# Shaping a minibinder against a PD-(D/E)XK nuclease superfamily protein

The target was a PD-(D/E)XK nuclease superfamily protein from Alphaproteobacteria, or possibly one domain of it.

Target sequence: MVNELCHIYNFQERDIDLLLAEELRVNGEFAAWFMDRASPQIPVLGPAFKTRISVVEDGSEADVIACFRRADGGVHRVFIEDKISAPLMPDQLARYQRRAAAEQLRGESKSYSVVLFAPAGYGSGLPDGVLWLTFEEAAVALEQNKNDHRAAYKAEFLRAALPRTSPAARDAHVVDVEPYLADWWEAVYVMLEREFPGFFVPPKTRYPRSVYFSPRTGGMADYLRVDFKGHLGEVDLAIKNVNYADLALCLKGLQLPGSLVENGKSTAIRIAGLEKFVIADGYNVIETKVRAAYAAAAKLLTFWKENRELFDSLALR

The site combined a long loop bearing aromatic and basic residues, strands of mixed charge, and short stretches of helix. The binder was a helical protein of 65 residues.

Starting binder: MDKIEELEIELYEYLDDPKLVRKLIRRMRESGDDLNWDNVESYLEDFDVDDDDFEIIMSVVAYIL

The predicted pose of the binder on its target:
């Protein structure tokens, strides 16, 4: 039987956050199972008395925080990271551990746990003290009461949320819905091979309806990004994590190929005043404008290359 | 439907990182400004967003605008 939830929903981590927060709060049998796995040495009095989703404190965001009443009257806080297929960021779980420890030292909890809630096969190599609970185990736990049709539905939900296991299956969801787009990219690559060899745009970053893209070329430093803003008639060379004042001072006295633009904690060198274009107009119509944008990008990268030591001294700190 | 809501809906489809989407949308709503290319670009730089995610997000923004 096909799982009907697969036809109705595009499952996201928020859906898992909500399911988990509800069941920990209202389903005593599930909460007991969860705590037996997440904190076996901490006896608690019933389900979570409080759950919170998307909590931002001390500069970090936890997916779910659940609070349990300990048998001794104290509070046990559980920090839960939900993952379907996205990778963990470096140090993410360790940051949760440090946050939880700081909260305990401030008296906000008597004890804590950090839990990864993710499908079986998601990964390994978790920090010491982090427990991994799987969607599959939780689905089995939800089904323990055969007469609880609400819990059985949520078990089906968790099983339907399991990711497809291959990158090709994920890439198939980014189907080109604009038939001309493939012809457009083919025409661009023919021109690039002839006139701007070495430039490319990774296929995995191509949004099917795109009017913006970020060409790349060999020899670019990791702190650079080239931005084609065809709808604005602009091409930027972005210098990541270098503020405007530092870059302006460093480049003082040089003849810049464009103007400096503040961009959050980064700075860009912008060539503006190009003719605007949108990809939907078709390559043959906009060919000259696309060519001008690549020429501007090449000019920006030449300036960077000629002054690389200056840029490296700021960006590589 | 305003353009920020349109962006949010589209990003949930194309970006497998709903926490990033929520963080971005929250930041945009806190500013009180309409959807603006430069503002979104600045927020993503402040967030140290991965280059692939950066390109996807800004591609959707460019299309919606």
């Amino acid at each position: 039987m096909v799982n009907e939830l697969c036809h109705i929903y595009n499952f996201q981590e928020r859906d898992i956050d909500l399911l988990l927060a509800e069941e920990l709060r209202v389903n005593g049998e599930f909460a007991a199972w969860f705590m037996d796995r997440a904190s076996p040495q901490i006896p608690v009095l019933g389900p979570a008395f409080k759950t919170r989703i998307s909590v931002v404190e001390d500069g970090s965001e936890a997916d779910v925080i659940a609070c349990f009443r300990r048998a001794d009257g104290g509070v046990h806080r559980v920090f839960i990271e939900d993952k379907i297929s996205a990778p963990l960021m470096p140090d993410q779980l360790a940051r949760y551990q440090r946050r939880a420890a700081a909260e305990q030292l401030r008296g906000e909890s008597k004890s804590y746990s950090v839990v990864l809630f993710a499908p079986a096969g998601y990964g390994s190599g978790l920090p010491d003290g982090v427990l991994w609970l799987t969607f599959e185990e939780a689905a089995v736990a939800l089904e323990q009461n055969k007469n609880d049709h609400r819990a059985a539905y949520k078990a089906e939900f968790l099983r339907a949320a399991l990711p497809r296991t291959s990158p090709a299956a994920r890439d198939a969801h980014v189907v080109d819905v604009e038939p001309y787009l493939a012809d457009w990219w083919e025409a661009v690559y023919v021109m690039l091979e002839r006139e701007f060899p070495g430039f490319f745009v990774p296929p995995k970053t191509r949004y099917p309806r795109s009017v913006y893209f970020s060409p790349r070329t060999g020899g670019m430093a990791d702190y650079l990004r080239v931005d084609f803003k065809g709808h604005l008639g602009e091409v930027d060379l972005a210098i990541k994590n270098v503020n405007y004042a530092d870059l302006a001072l460093c480049l003082k006295g040089l003849q810049l190929p464009g103007s400096l633009v503040e961009n959050g904690k980064s700075t860009a060198i912008r060539i503006a005043g190009l003719e605007k274009f949108v990809i939907a107009d078709g390559y043959n119509v906009i060919e000259t404008k696309v060519r001008a944008a690549y020429a501007a990008a090449a000019k920006l990268l030449t300036f960077w290359k000629e002054n690389r030591e200056l840029f490296d001294s700021l960006a590589l700190r | 439907m305003d353009k920020i809501e349109e962006l949010e809906i589209e990003l949930y489809e194309y970006l497998d990182d709903p926490k990033l989407v929520r963080k971005l949308i929250r930041r945009m709503r806190e500013s009180g400004d309409d959807l603006n290319w430069d503002n979104v670009e600045s927020y993503l730089e402040d967030f140290d967003v991965d280059d692939d995610d950066f390109e996807i997000i800004m591609s959707v923004v460019a299309y919606i605008l």

Binder helices 1 and 4 met the target's long loop at Y207, with helix 4 also reaching Y212. Helix 3 faced the target's strand residues R225, D227 and K229 and its turn from N263 to S266. All structures were computer models, and all effects on binding were predicted from them rather than measured. Each step mutated the running best and was compared with it.

## 1. E45D

Binder E45, in helix 3, formed a salt bridge with target R225, lay against N263 and S266, and hydrogen-bonded to S266. If the binder took on E45D, its engagement with the target was predicted to be roughly preserved. The starting design remained the running best.

In a shifted pose, D45 lost the salt bridge but kept the bond to target S266 and added one to the backbone of K265. The shorter acid may have traded one useful contact for another.

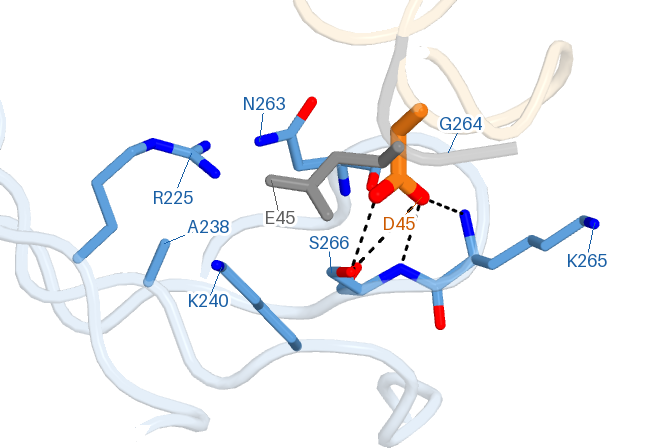
E45D, with the old side chain in gray, the new one in orange, and target residues including R225, K265 and S266 in blue. Throughout, dashed lines are the polar contacts of just the one model drawn; only those that persist from model to model count as bonds in the text.

## 2. Y63L

Binder Y63, in helix 4, rested against target Y207 and R209. Owing to Y63L, the modelled complex strengthened, and the variant became the running best.

L63 touched only target R209. The pose shifted, and the backbone of binder S42 gained a hydrogen bond to target N263. A smaller hydrophobic side chain perhaps let the whole binder settle more favorably.

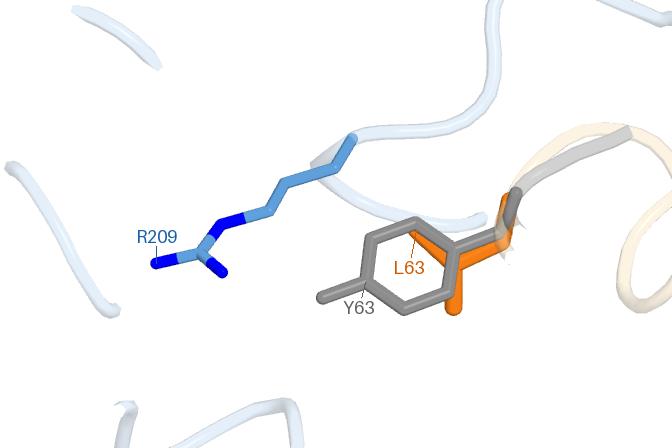
Y63L beside target R209, with the old binder laid onto the new pose.

## 3. P18H

Binder P18, in helix 2, had no consistent contact with the target. What P18H did, basically, was leave predicted binding about as it was, so it was not retained.

H18 found no lasting partner either, which probably explained the indifference. The backbone bond from binder S42 to target N263 disappeared at no evident cost.

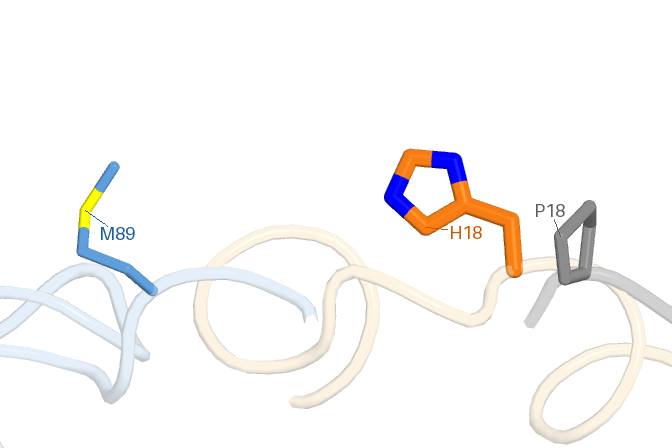
P18H, shown with target M89.

## 4. E10M/E45P/F54V

Binder E10, in helix 1, had no regular target partner at this stage. E45 bridged to target R225 and touched N263 and S266, while binder F54, in helix 4, leaned on R225. The E10M/E45P/F54V substitutions greatly reduced predicted affinity and were discarded.

The variant could not be placed reliably, so its contacts were unknown. Proline may have disrupted helix 3, and both partners of target R225 changed at once, but no single mutation could be blamed.

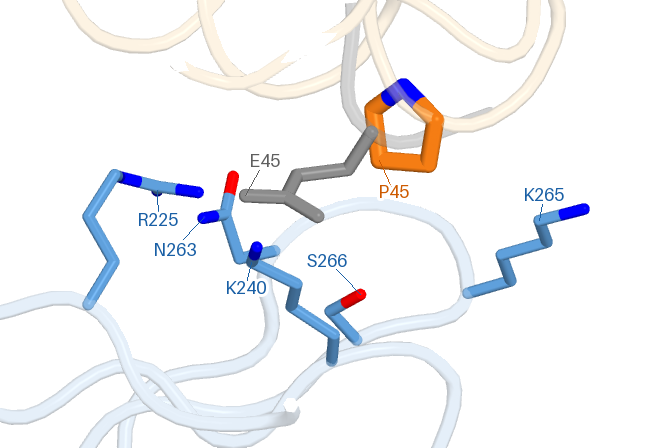
E45P near target R225, N263 and S266, with the variant laid onto the earlier design's pose.

## 5. D52G

Binder D52, in the loop before helix 4, only grazed target K204 and R216. The D52G variant was one to drop: it was predicted to bind far worse.

The binder adopted a different pose, with G52 just brushing target Y212, R225 and D227. The faint original contacts hardly explained so large a loss. Glycine may have loosened the approach to helix 4, or the missing charge may have weakened attraction to this basic patch.

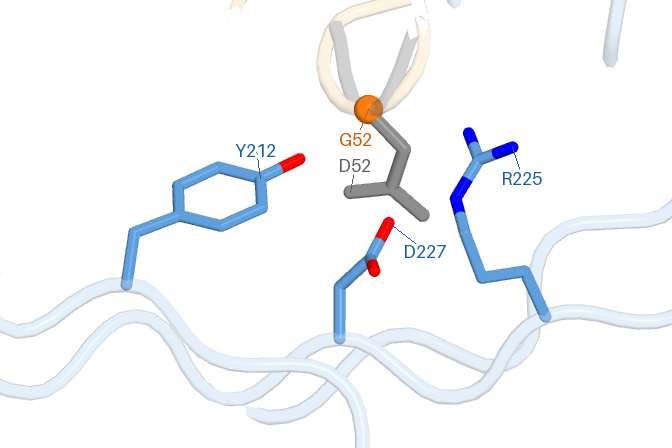
D52G with target Y212, R225 and D227, the old binder laid onto the new pose.

## 6. I9P/E55D

Binder I9, in helix 1, made no sustained target contact, and E55, in helix 4, lay against target Y212. If the binder took on I9P/E55D, its engagement was expected to be impaired. The running best stood.

P9 remained without a partner, while D55 and binder D51 formed salt bridges with target R225. Binder E45 came near the like-charged target D227, W37 lost target L232, and S42 lost its backbone bond to target N263. These changes, or a proline straining helix 1, could have outweighed the new bridges.

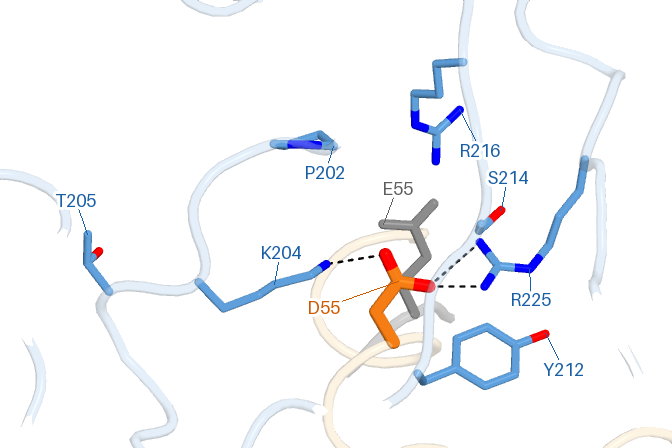
E55D among target residues including Y212, S214, R216 and R225.

## 7. I9M/W37F/I56L

Binder I9 still lacked a target partner. W37, in helix 3, nestled among target Y212, K229, H231 and L232, and binder I56, in helix 4, scarcely reached target Y207. Owing to I9M/W37F/I56L, the complex was predicted to strengthen, and all three mutations were carried forward.

F37 kept the same neighbors, L56 settled against target R206, and M9 stayed out of contact. Binder E55 gained packing with target F213 and S59 a backbone bond to target S210, although D38 approached the acidic target E234. A smaller ring apparently sufficed at position 37, but the gain belonged to the set.

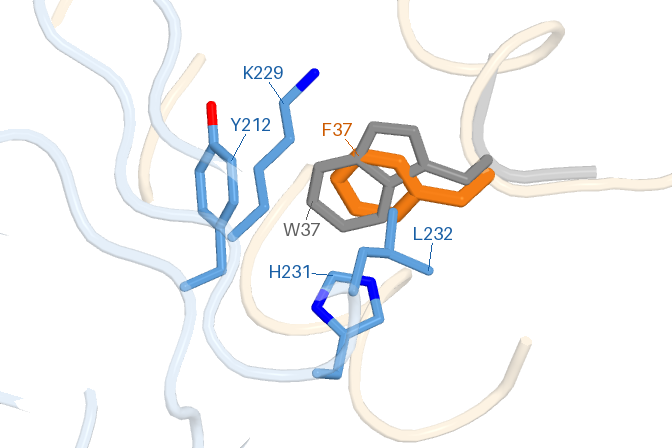
W37F amid target Y212, K229, H231 and L232, with the old binder laid onto the new pose.

## 8. E41D/L63M

Binder E41, in helix 3, bridged to target K229 and touched N263, close to the acidic D227 and D236. Binder L63 now met target R209 and S210. What E41D/L63M did was sharply reduce predicted binding, so the pair was rejected.

D41 kept the bridge and hydrogen-bonded to target N263, while M63 lay against target Y207 and R209. As the pose shifted, binder S42 lost a hydrogen bond to target N263 and S59 gained one to target S210. Either mutation might have unsettled the fit.

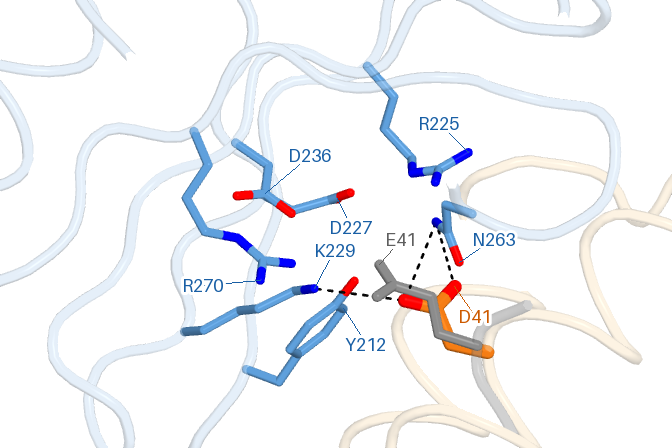
E41D with target residues including D227, K229, D236 and N263.

## 9. E41R/S42E

Binder E41 paired with target K229, and its helix neighbor S42 hydrogen-bonded to target N263 and the backbone of G264. The E41R/S42E substitutions lowered computed affinity by a wide margin and were not kept.

In a shifted pose, R41 bridged to target D227 and bonded to S266, but sat near the positive R225. E42 rested on target G264 and K265 without serine's hydrogen bonds, and binder F37 lost target L232. Charge reversal seemed to exchange one repulsion for another, and glutamate may have been too bulky for the turn.

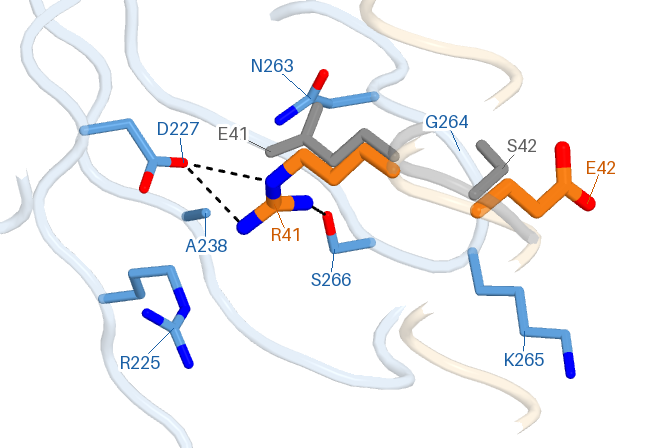
E41R/S42E near target R225, D227 and N263 to S266, with the old binder laid onto the new pose.

## 10. P18D/E55D

Binder P18 had no stable target contact. E55 now touched target F213 and S214, bonded to the S214 backbone and bridged to R216. The P18D/E55D variant brought no clear gain or loss in predicted binding, and the running best was unchanged.

D55 retained only the bond to the target's S214 backbone. D18 touched target R14 and bonded to its backbone, though near the acidic target E13, and binder Y12 and L15 made backbone bonds to target Q12. Either these additions offset the losses, or the salt bridge from position 55 mattered little.

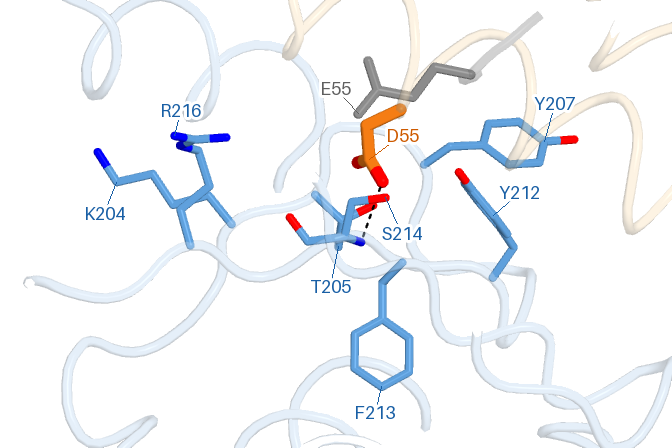
E55D beside target residues including F213, S214 and R216.

## 11. E41D

Binder E41, which bridged to target K229 and lay against N263, was now shortened on its own. If the binder took on E41D alone, its engagement was predicted to be impaired, so glutamate stayed.

D41 kept the bridge, remained near target D227 and D236, and exchanged packing against N263 for a hydrogen bond. With charge unchanged, glutamate's extra reach was the likely advantage. The larger loss in step 8 suggested that L63M had added harm there.

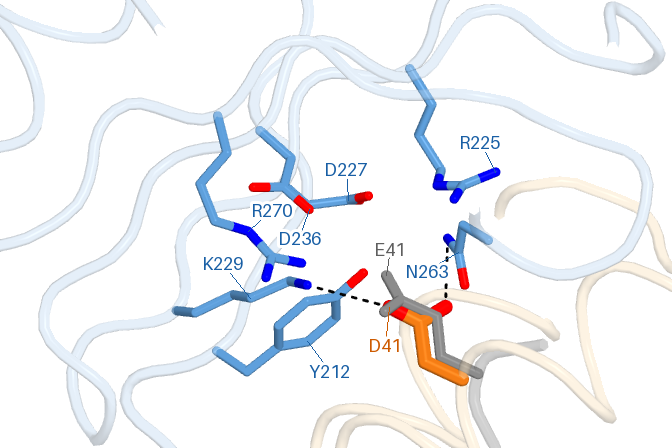
E41D among target residues including Y212, D227, K229 and N263.

## 12. E13R/E55P

Binder E13, in helix 1, had no persistent target contact, whereas E55 engaged target F213, S214 and R216. Owing to E13R/E55P, the modelled complex strengthened, giving a new running best.

P55 fitted against target T205, Y212 and S214, and R13 found no steady partner. The pose shifted: binder Y14 reached target P208, E41 hydrogen-bonded to target Y212, and the D51 backbone bonded to target R216. Binder D38 left target E234, and S59 lost its backbone bond to target S210. Proline is often tolerated in a helix's first turn and may have supplied compact, rigid packing here, although a contribution from E13R could not be excluded.

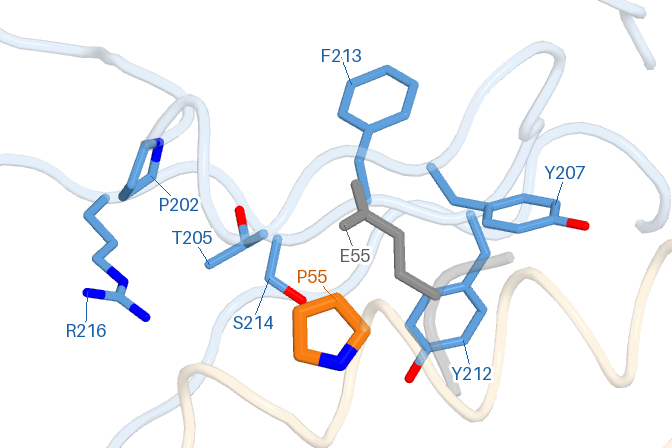
E55P with target residues including T205, Y212, S214 and R216.

## 13. D17N

Binder D17 sat in a loop with no regular target contact. What D17N did was leave expected binding essentially unchanged, and it was not adopted.

N17 likewise had no partner, so the charge there probably mattered little. The pose shifted and binder E41 lost its bond to target Y212, without an apparent penalty.

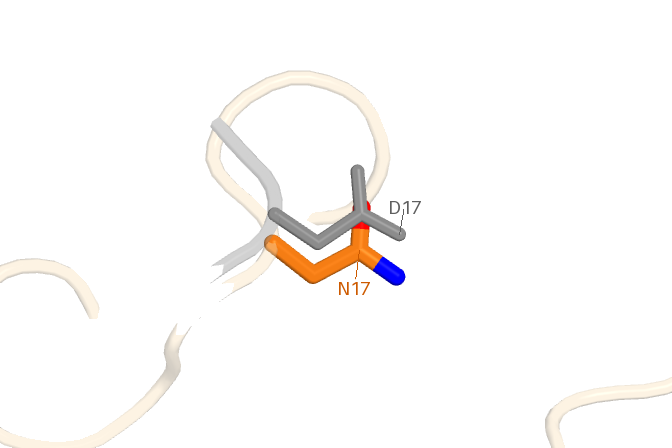
D17N, with the old binder laid onto the new pose and no target residue close enough to draw.

## 14. D51K/A62Y

Binder loop residue D51 bridged to target K240 and bonded through its backbone to R216. Binder A62, in helix 4, touched target H231. The D51K/A62Y substitutions severely reduced predicted affinity and were dropped.

In a shifted pose, K51 lacked the bridge, lay against target R216 and R225, and bonded to the backbones of D222 and L224. Y62 touched target H231, which binder F37 no longer reached. Lysine plausibly suited this basic patch poorly, and tyrosine may have displaced F37, but their effects were not separated.

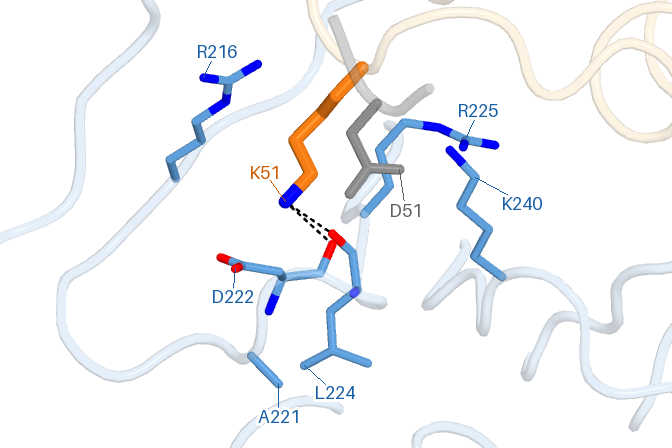
D51K among target residues including R216, D222, L224, R225 and K240.

## The final design and what this target wants

The overall best came from step 12 and carried I9M/E13R/W37F/E55P/I56L/Y63L. It was predicted to bind far better than the start, with a confidently modelled interface.

Final binder: MDKIEELEMELYRYLDDPKLVRKLIRRMRESGDDLNFDNVESYLEDFDVDDDDFPLIMSVVALIL

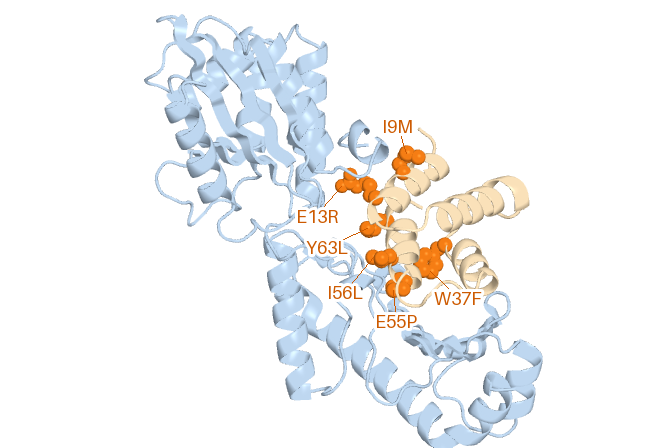
The whole final complex, with the target in pale blue, the binder in pale orange, and side chains that differ from the start as orange spheres.

The predictions favored compact, mostly nonpolar packing. Binder F37 supplied an aromatic ring among target Y212, K229, H231 and L232. Helix 4 covered the target's T205 to S214 stretch with P55, L56, M58, S59, V60 and L63, while binder E10 and Y14 also met target Y207. Only leucine over tyrosine at position 63 was isolated as a gain; the other retained mutations arrived in groups.

The predictions also favored acids facing the target's basic residues: binder E41, at its full length, with target K229, E45 with R225, D48 with K265, D51 with K240, and D52 with K204 and R216. Position 45 tolerated aspartate. Small residues remained at binder S42, against the target's turn, and A62, beside target H231.

They argued directly against shortening binder E41 or replacing D52 with glycine. On the weaker evidence of combined mutations, they also disfavored positive charge at 41 or 51, bulk at 42 or 62, methionine at 63, and proline within a helix at 9 or 45, as distinct from proline near the start of helix 4.